# Mutating a minibinder against a Marinobacter DUF2931 family protein

The surface this binder covers is mostly β-strand, with a few loop residues alongside, and it mixes exposed tyrosines and small or branched hydrophobic side chains with polar and charged ones. It belongs to a DUF2931 family protein from Marinobacter, which the 74-residue minibinder meets with its first and third helices.

Target sequence: MSRNKLLKLLFILAIYSVAGCSSKPIAENDISWYFSLATPKHYDVWVEHLQFERSGERSWYHPAGSMSCCWKGPSGPAGIAGRMDLFPDYVAIQWFSFAEQKFYQRIIKVPRAWQDRMREPALLQTELHGDVMKPRNFIVFGLAPGGEVVVWMMNQIGNEVELARFQAKELDRDPDIYGVNTEEYLEQHGDFLDQHGIPTSGW

Starting binder: MTPDEKDNVFHISFHKFFLDYLKDQDDPIFNDAIARLKSLIKQADKADGNDKKFDKLLKQMYKIKDESQDIIDQ

This is the structural model for those sequences.
Amino acid sequence: MSRNKLLKLLFILAIYSVAGCSSKPIAENDISWYFSLATPKHYDVWVEHLQFERSGERSWYHPAGSMSCCWKGPSGPAGIAGRMDLFPDYVAIQWFSFAEQKFYQRIIKVPRAWQDRMREPALLQTELHGDVMKPRNFIVFGLAPGGEVVVWMMNQIGNEVELARFQAKELDRDPDIYGVNTEEYLEQHGDFLDQHGIPTSGW
Amino acid sequence: MTPDEKDNVFHISFHKFFLDYLKDQDDPIFNDAIARLKSLIKQADKADGNDKKFDKLLKQMYKIKDESQDIIDQ
């Protein structure tokens, strides 16, 4: 797209047509970002499906599996978090909640506004370099008992901004396919569940 | 499998997942979307290797997905 140096008529047209004439300005303007999944401490999940879609461009899987701790913060086993150069417009998540022995699924339509908000500089407090301004380029999807999904953006824990909340739908599937993993989970967390229960709302 | 064939497989798999997700809503408001998406996925499976045909089918799938998800999110 080139600017027109001519008369007022062409100047007005060139201004409006330069800024995003066509095509794929979103893909050209994507920033690097990071995703992570999160669960509340003690409410581990097994992620069965994690897939991103950028409509008209790519669809890609991310590794699935066991995930634990912590709420709001990036955490979990290697392969559940990662750097991304393409911003999705859809995310599909399906998981098994060990505490509840229930299956949940949710597809999230990702608003363009999330990427726009990520570009805004935000305070990042460091011990070595003092306060600096960096984008909140981490997107964290919290998966909680009851199927509650909470989405934050952040550049550090404690400076997160909640983007949205969603309710996942419970699937009717046999929990015994994870019976061995559930026994291992209960050996580690069963006493906590006995003492504190399994809140299904208010996360 | 070539990169293009892998990308087509992943696009189809996402929309198969979305089709099941719509069925799991258990709401007759999605019956037309389910039927149309099922047909488009079947046609897209047959179009692998024909980029122009696949792209036209995929655009129709995106429209159904967007409209259905907007209803779910209301």

Every structure here, and every gain, loss or tie in binding, is a computational estimate rather than a measurement. Each round mutates the running best, which at first is the starting binder.

## Round 1: phenylalanine 14 to histidine, phenylalanine 17 to glutamine

Both rings sit on helix 1. Phe14 rests against target Gln51, Glu53, Tyr90 and Ala92, and Phe17 against target His49, Ala92, Gln94 and Ile107. Following these mutations, the binder is predicted to bind far less tightly.

No reliable bound arrangement emerges, so there are no new contacts to read. Polar replacements probably cover this partly hydrophobic patch poorly. The starting binder stays.

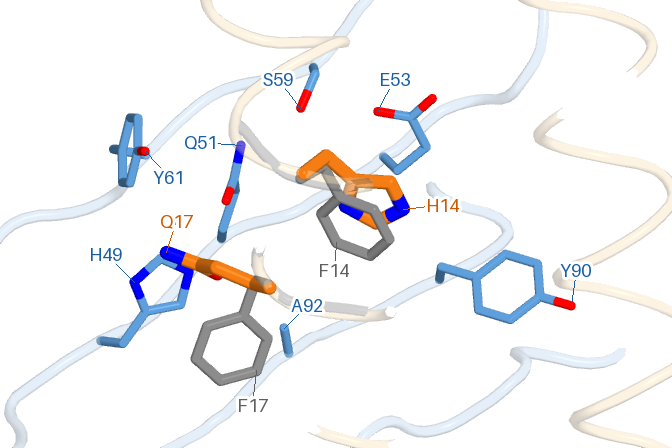
Mutations to His14 and Gln17, overlaid on the earlier pose near target Gln51, Tyr90 and Ala92, with old side chains gray, new ones orange and target residues blue. The close-ups each come from a single predicted structure, whose polar contacts are dashed; some don't hold up in repeat predictions, and the text doesn't count them.

## Round 2: aspartate 7 to glutamine, phenylalanine 10 to leucine

On helix 1, Asp7 has no lasting contact, while Phe10 lies against target Ser59 and Tyr61 and makes a backbone hydrogen bond to Gln51. Set against the running best, the variant shows far superior predicted binding.

Gln7 reaches target Arg58 and hydrogen-bonds to the Ser59 backbone. Leu10 keeps the ring's partners, though binder Ser13 loses its bond to target Gln51. The added glutamine contact, a better leucine fit, or both could be responsible. Both mutations carry forward.

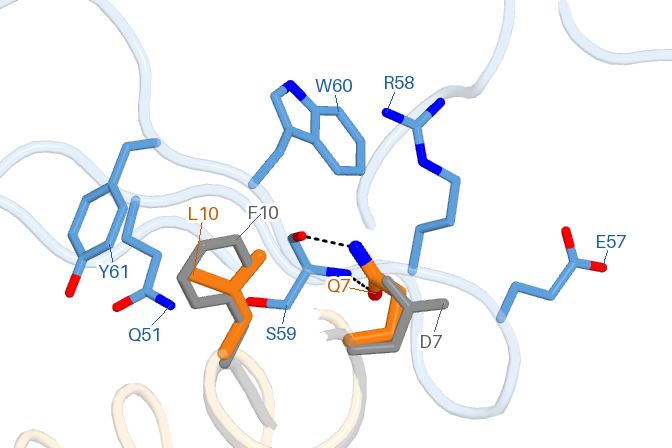
Mutations to Gln7 and Leu10, with target Arg58, Ser59 and Tyr61.

## Round 3: phenylalanine 14 to asparagine, phenylalanine 18 to tryptophan

Phe14 spans target Gln51, Glu53 and Tyr90 through Ala92; one turn along, Phe18 touches target Ile107. As modelled, this variant may well bind far less tightly than the running best.

Asn14 hydrogen-bonds to target Glu53 but leaves Tyr90 through Ala92, while Trp18 adds contact with Tyr90. Binder Leu10, His11 and Tyr62 each lose a hydrogen bond. Extra bulk nearby apparently cannot replace the ring at 14.

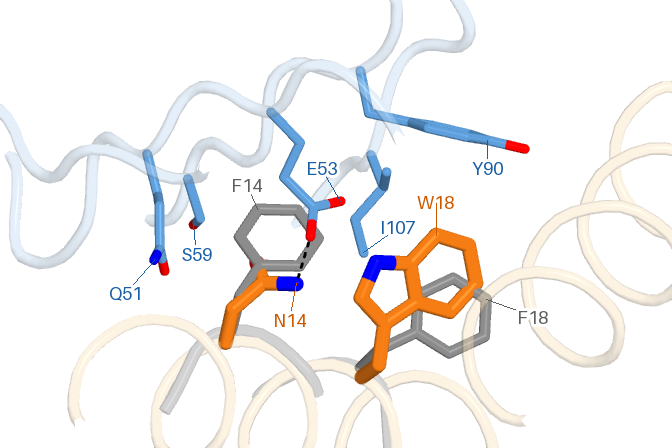
Mutations to Asn14 and Trp18 near target Glu53, Tyr90 and Ile107, with the old binder overlaid on the new pose.

## Round 4: leucine 10 to alanine, aspartate 66 to glutamine

Leu10 covers target Ser59 and Tyr61, and Asp66, on helix 3, hydrogen-bonds to target Tyr90. Given these mutations, the model expects greatly diminished binding.

Ala10 no longer reaches target Tyr61, Gln66 only grazes target Tyr90 and Lys109, and binder Tyr62 loses its hydrogen bond to target Glu53. Both helices give something up, so either mutation could be costly.

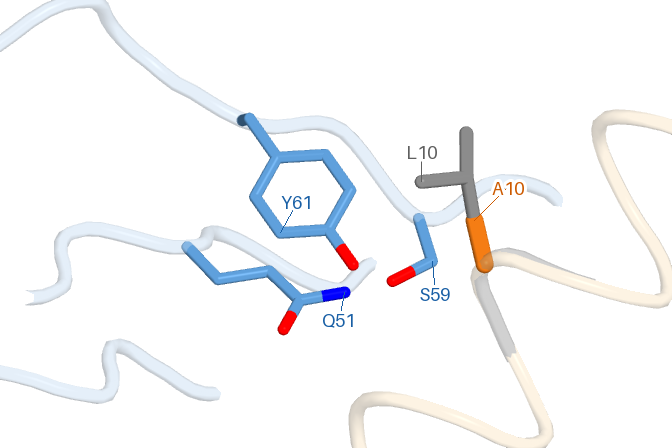
Leucine 10 to alanine, with target Gln51, Ser59 and Tyr61.

## Round 5: phenylalanine 18 to tyrosine, tyrosine 21 to alanine

Phe18 touches target Ile107, and Tyr21, further along helix 1, lies across target Gln105, Arg106 and Ile107. The variant is expected to roughly equal the running best in binding.

Tyr18 keeps its predecessor's contact, whereas Ala21 only brushes the target. The ring at 21 looks dispensable, unless Tyr18 compensates for its loss. Neither mutation is kept.

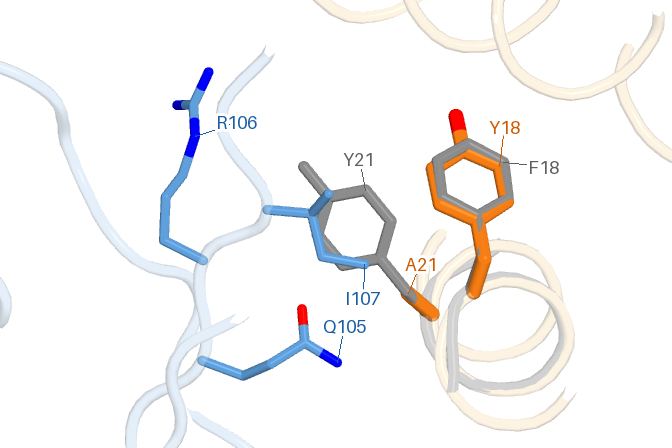
Mutations to Tyr18 and Ala21, with target Gln105, Arg106 and Ile107.

## Round 6: leucine 10 to glutamate, tyrosine 21 to asparagine

Leu10 sits on target Ser59 and Tyr61, and Tyr21 on target Gln105 through Ile107. With both replaced, the binder is predicted to hold the target far less tightly.

Glu10 keeps its neighbours and adds a backbone hydrogen bond to target Ser59, while Asn21 bonds to target Gln105 but leaves Arg106. The contacts hardly explain so large a drop; partly burying a charge at 10 may be the cost.

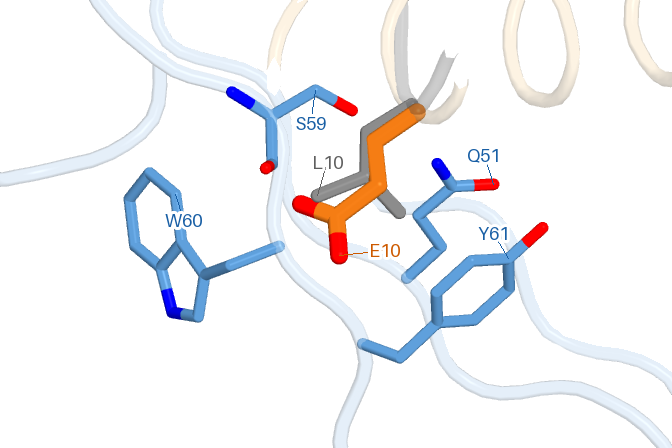
Leucine 10 to glutamate, with target Gln51, Ser59 and Tyr61.

## Round 7: histidine 11 to isoleucine, glutamine 69 to tryptophan

His11 hydrogen-bonds to target Glu53 and leans on Arg58 and Ser59. Gln69, on helix 3, touches target Tyr90 and bonds to the Ile107 backbone. Compared with the running best, computed binding is far inferior.

Ile11 makes only glancing contact. Trp69 spreads over target Tyr90 and Ile107 through Lys109, but binder Asp70 loses its salt bridge to that lysine. The added hydrophobic surface seemingly cannot repay the lost polar bonds.

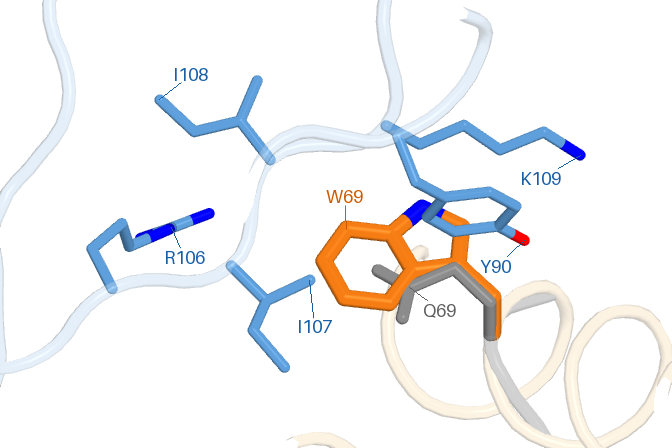
Glutamine 69 to tryptophan near target Tyr90, Ile107 and Lys109, with the old binder overlaid on the new pose.

## Round 8: leucine 10 to lysine, histidine 11 to asparagine

These neighbours share target Ser59, with Leu10 also touching target Tyr61 and His11 bonding to target Glu53. By prediction, the variant may well bind far more weakly.

Lys10 retains only target Ser59, and Asn11 bonds to that serine's backbone. Target Glu53 loses its bonds to binder positions 11 and 62, which probably compounds the lost packing.

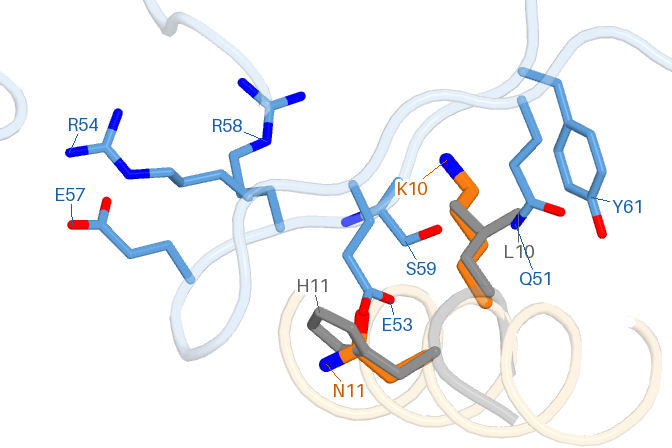
Mutations to Lys10 and Asn11, with target Glu53, Ser59 and Tyr61.

## Round 9: histidine 15 to arginine, lysine 65 to isoleucine

His15, on helix 1, grazes target Glu53, and Lys65, on helix 3, rests on target Tyr90. Given this pair, the model expects diminished binding.

Ile65 stays on that tyrosine. Arg15 forms a salt bridge with target Glu53, while binder Tyr62 trades its bonds to target Glu53 and Gly56 for one to Asp89. The arginine may be competing with Tyr62 for the glutamate.

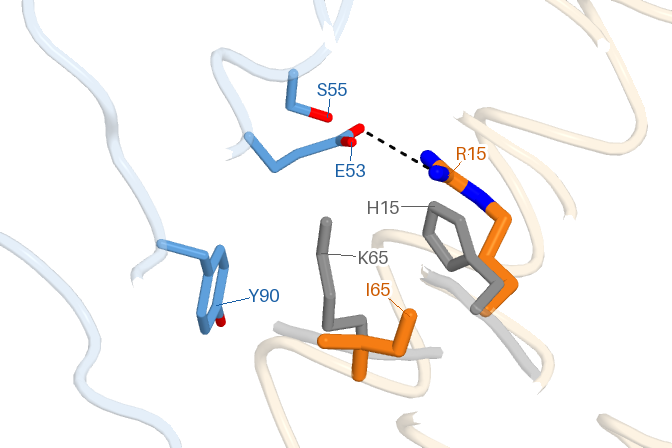
Mutations to Arg15 and Ile65, with target Glu53, Ser55 and Tyr90.

## Round 10: aspartate 66 to leucine, glutamine 69 to leucine

Asp66 hydrogen-bonds to target Tyr90, and Gln69 to the target's Ile107 backbone. The double-leucine variant is expected to fall short of the running best in binding.

Leu66 touches target Lys109, and Leu69 touches target Tyr90 and Ile107. Neither side chain can hydrogen-bond, which suggests that this stretch of the target prefers polar partners.

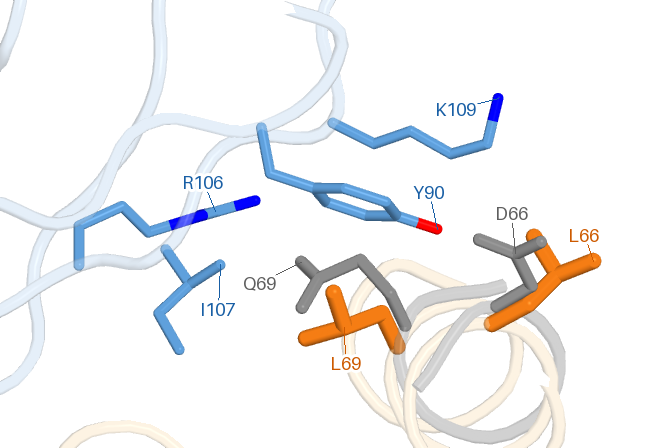
Mutations to Leu66 and Leu69, with target Tyr90, Ile107 and Lys109.

## Round 11: phenylalanine 14 to tyrosine, phenylalanine 18 to valine

Phe14 reaches from target Gln51 and Glu53 to Tyr90 through Ala92, and Phe18 meets target Ile107. Following these mutations, predicted binding is far weaker.

Tyr14 loses target Tyr90 and Val91, while Val18 still touches target Ile107. The added hydroxyl may fit poorly in a snug site, although the smaller side chain at 18 could also contribute.

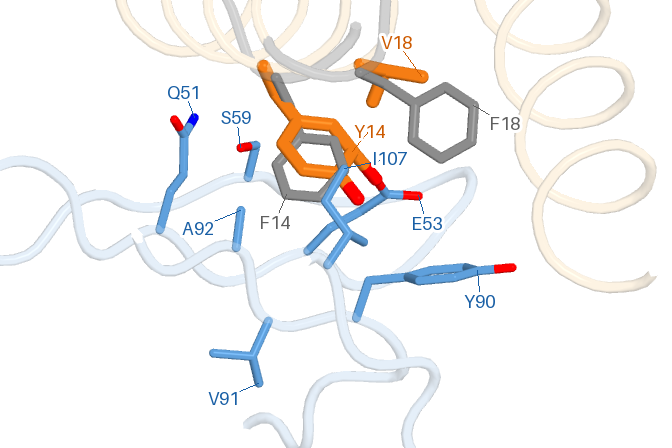
Mutations to Tyr14 and Val18, with target Tyr90, Val91, Ala92 and Ile107.

## Round 12: histidine 11 to arginine, aspartate 73 to valine

His11 bonds to target Glu53, and Asp73, at the end of helix 3, forms a salt bridge with target Arg106. Set against the running best, the variant's modelled binding is inferior.

Arg11 bonds to the target's Glu57 backbone instead, and Val73 has no lasting contact. Target Glu53 also loses its bond to binder Tyr62. These broken polar pairings are the likely cause.

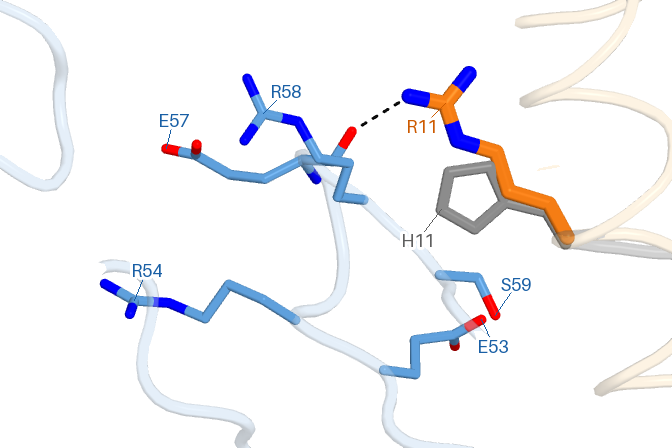
Histidine 11 to arginine, with target Glu53, Glu57 and Arg58.

## Round 13: glutamine 7 to arginine, phenylalanine 17 to asparagine

Gln7 engages target Arg58 and the Ser59 backbone, while Phe17 covers target His49, Ala92, Gln94, Gln105 and Ile107. As computed, this variant may well bind far less tightly.

Arg7 only skims target Gly56 and Glu57, perhaps repelled by Arg58. Asn17 hydrogen-bonds to target His49 and Gln105, probably a poor exchange for the ring's broad coverage.

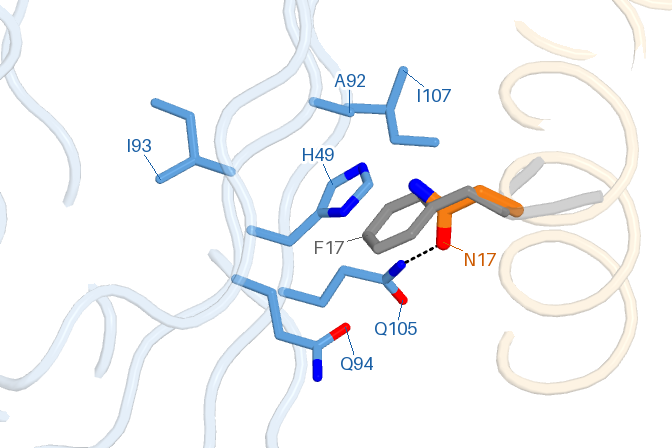
Phenylalanine 17 to asparagine, with target His49, Ala92, Gln105 and Ile107.

## Round 14: tyrosine 21 to valine, glutamine 69 to tryptophan

Tyr21 lies along target Gln105 through Ile107, and Gln69 bonds to that isoleucine's backbone. Given these mutations, the model expects sharply diminished binding.

Val21 loses target Arg106. Trp69 again makes broad contact without the backbone bond, and binder Asp70 again parts from target Lys109. Since alanine at 21 is tolerated in round 5, tryptophan is the likelier culprit.

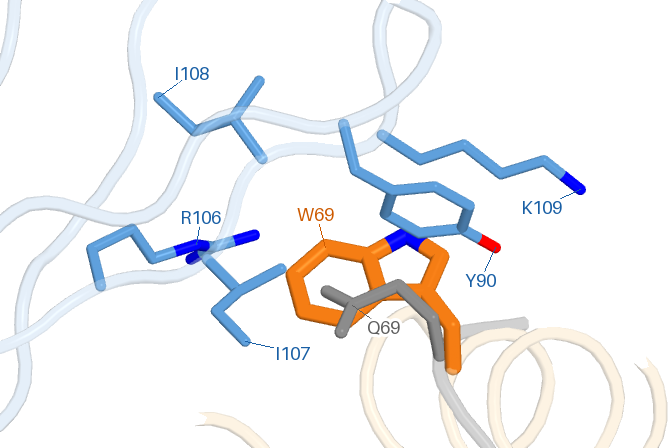
Glutamine 69 to tryptophan, with target Tyr90 and Arg106 through Lys109.

## Round 15: aspartate 48 to valine, lysine 65 to isoleucine

Asp48 sits in a binder loop without sustained target contact, and Lys65 leans on target Tyr90. The variant is expected to surpass the running best in binding.

Val48 stays off the target, and Ile65 keeps the tyrosine contact. Binder Ser13 regains its bond to target Gln51, binder Tyr62 settles against target Glu53, and binder Asp66 gains a salt bridge with target Lys109. Isoleucine may suit the aromatic surface, but it also appears in the weaker round 9 variant, so the accompanying mutation seems to matter. Both mutations carry forward.

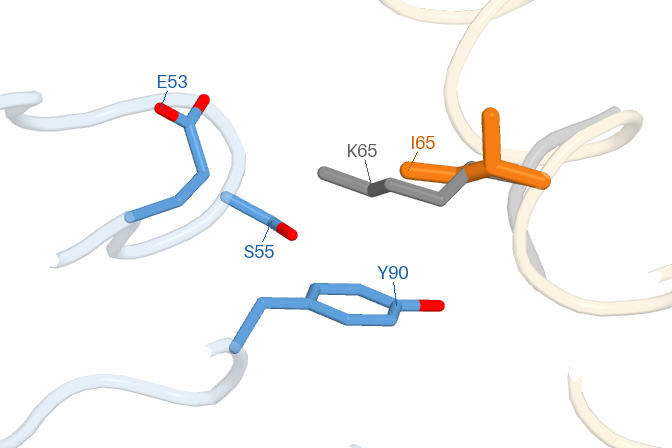
Lysine 65 to isoleucine, with target Glu53, Ser55 and Tyr90.

## Round 16: phenylalanine 17 to alanine, aspartate 73 to glutamine

Phe17 covers the patch around target Ala92 and Ile107, and Asp73 pairs with target Arg106. Following these mutations, the binder is predicted to bind far less tightly than the new running best.

Ala17 and Gln73 both make only faint contact. Losing the ring probably leaves a gap in the interface, and the salt bridge goes too.

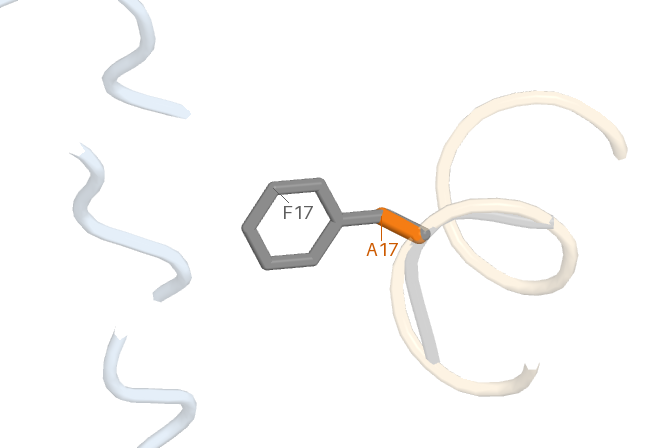
Phenylalanine 17 to alanine, with the old binder overlaid on the new pose and no target residue near enough to draw.

## Round 17: phenylalanine 14 to leucine, glutamine 69 to glutamate

Phe14 contacts target Gln51, Glu53, Tyr90 and Ala92, while Gln69 holds target Tyr90 and the Ile107 backbone. Against the running best, predicted binding is inferior.

Leu14 exchanges target Tyr90 and Ala92 for Ile107, and Glu69 swaps its old contacts for a salt bridge with target Arg106. The new partners apparently do not make up for those lost.

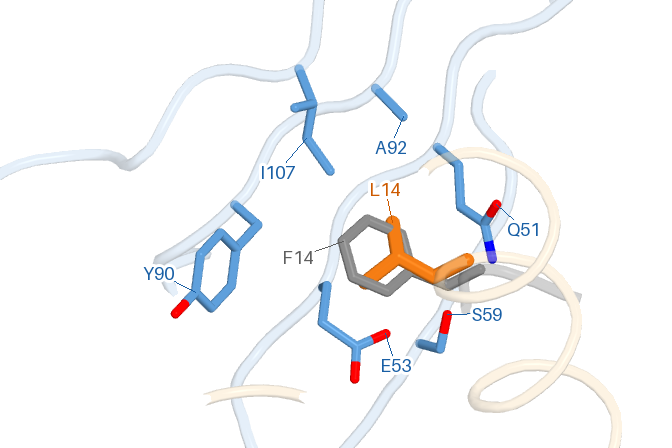
Phenylalanine 14 to leucine, with target Gln51, Tyr90, Ala92 and Ile107.

## What this target wants from a binder

The overall best is the round 15 variant, with far better predicted binding than the start and a confidently modelled interface. It carries aspartate 7 to glutamine, phenylalanine 10 to leucine, aspartate 48 to valine and lysine 65 to isoleucine.

Final binder: MTPDEKQNVLHISFHKFFLDYLKDQDDPIFNDAIARLKSLIKQADKAVGNDKKFDKLLKQMYKIIDESQDIIDQ

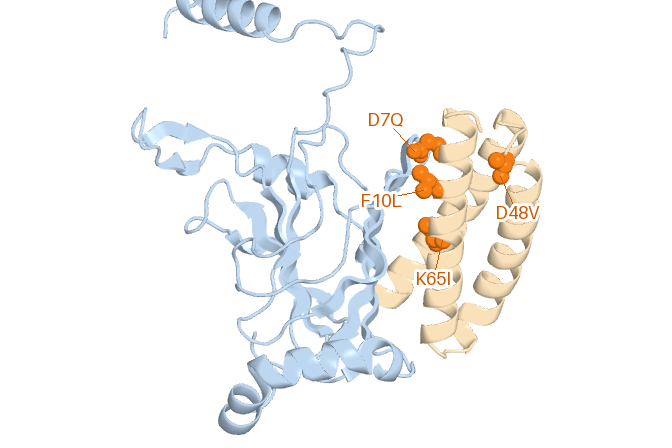
The final complex, with the target pale blue, the binder pale orange and side chains that differ from the start as orange spheres.

Because the mutations come in pairs, preferences at single positions are inferences. On helix 1, the predictions favor phenylalanines at 14 and 17 over the strands around target Ala92, and leucine at 10 against target Tyr61. Beside these they favor well-placed polar groups: Gln7 for the target's Ser59 backbone and His11 for target Glu53. Positions 18 and 21 appear more forgiving.

On helix 3, the favored arrangement has Tyr62 bonded to target Glu53, isoleucine at 65 against target Tyr90, and glutamine at 69 bonded to the target's Ile107 backbone. Aspartates at 66, 70 and 73 meet target Lys109 and Arg106.

The predictions argue against smaller or more polar residues at 14 and 17, alanine or a charge at 10, tryptophan at 69, and trading established hydrogen bonds for hydrophobic bulk.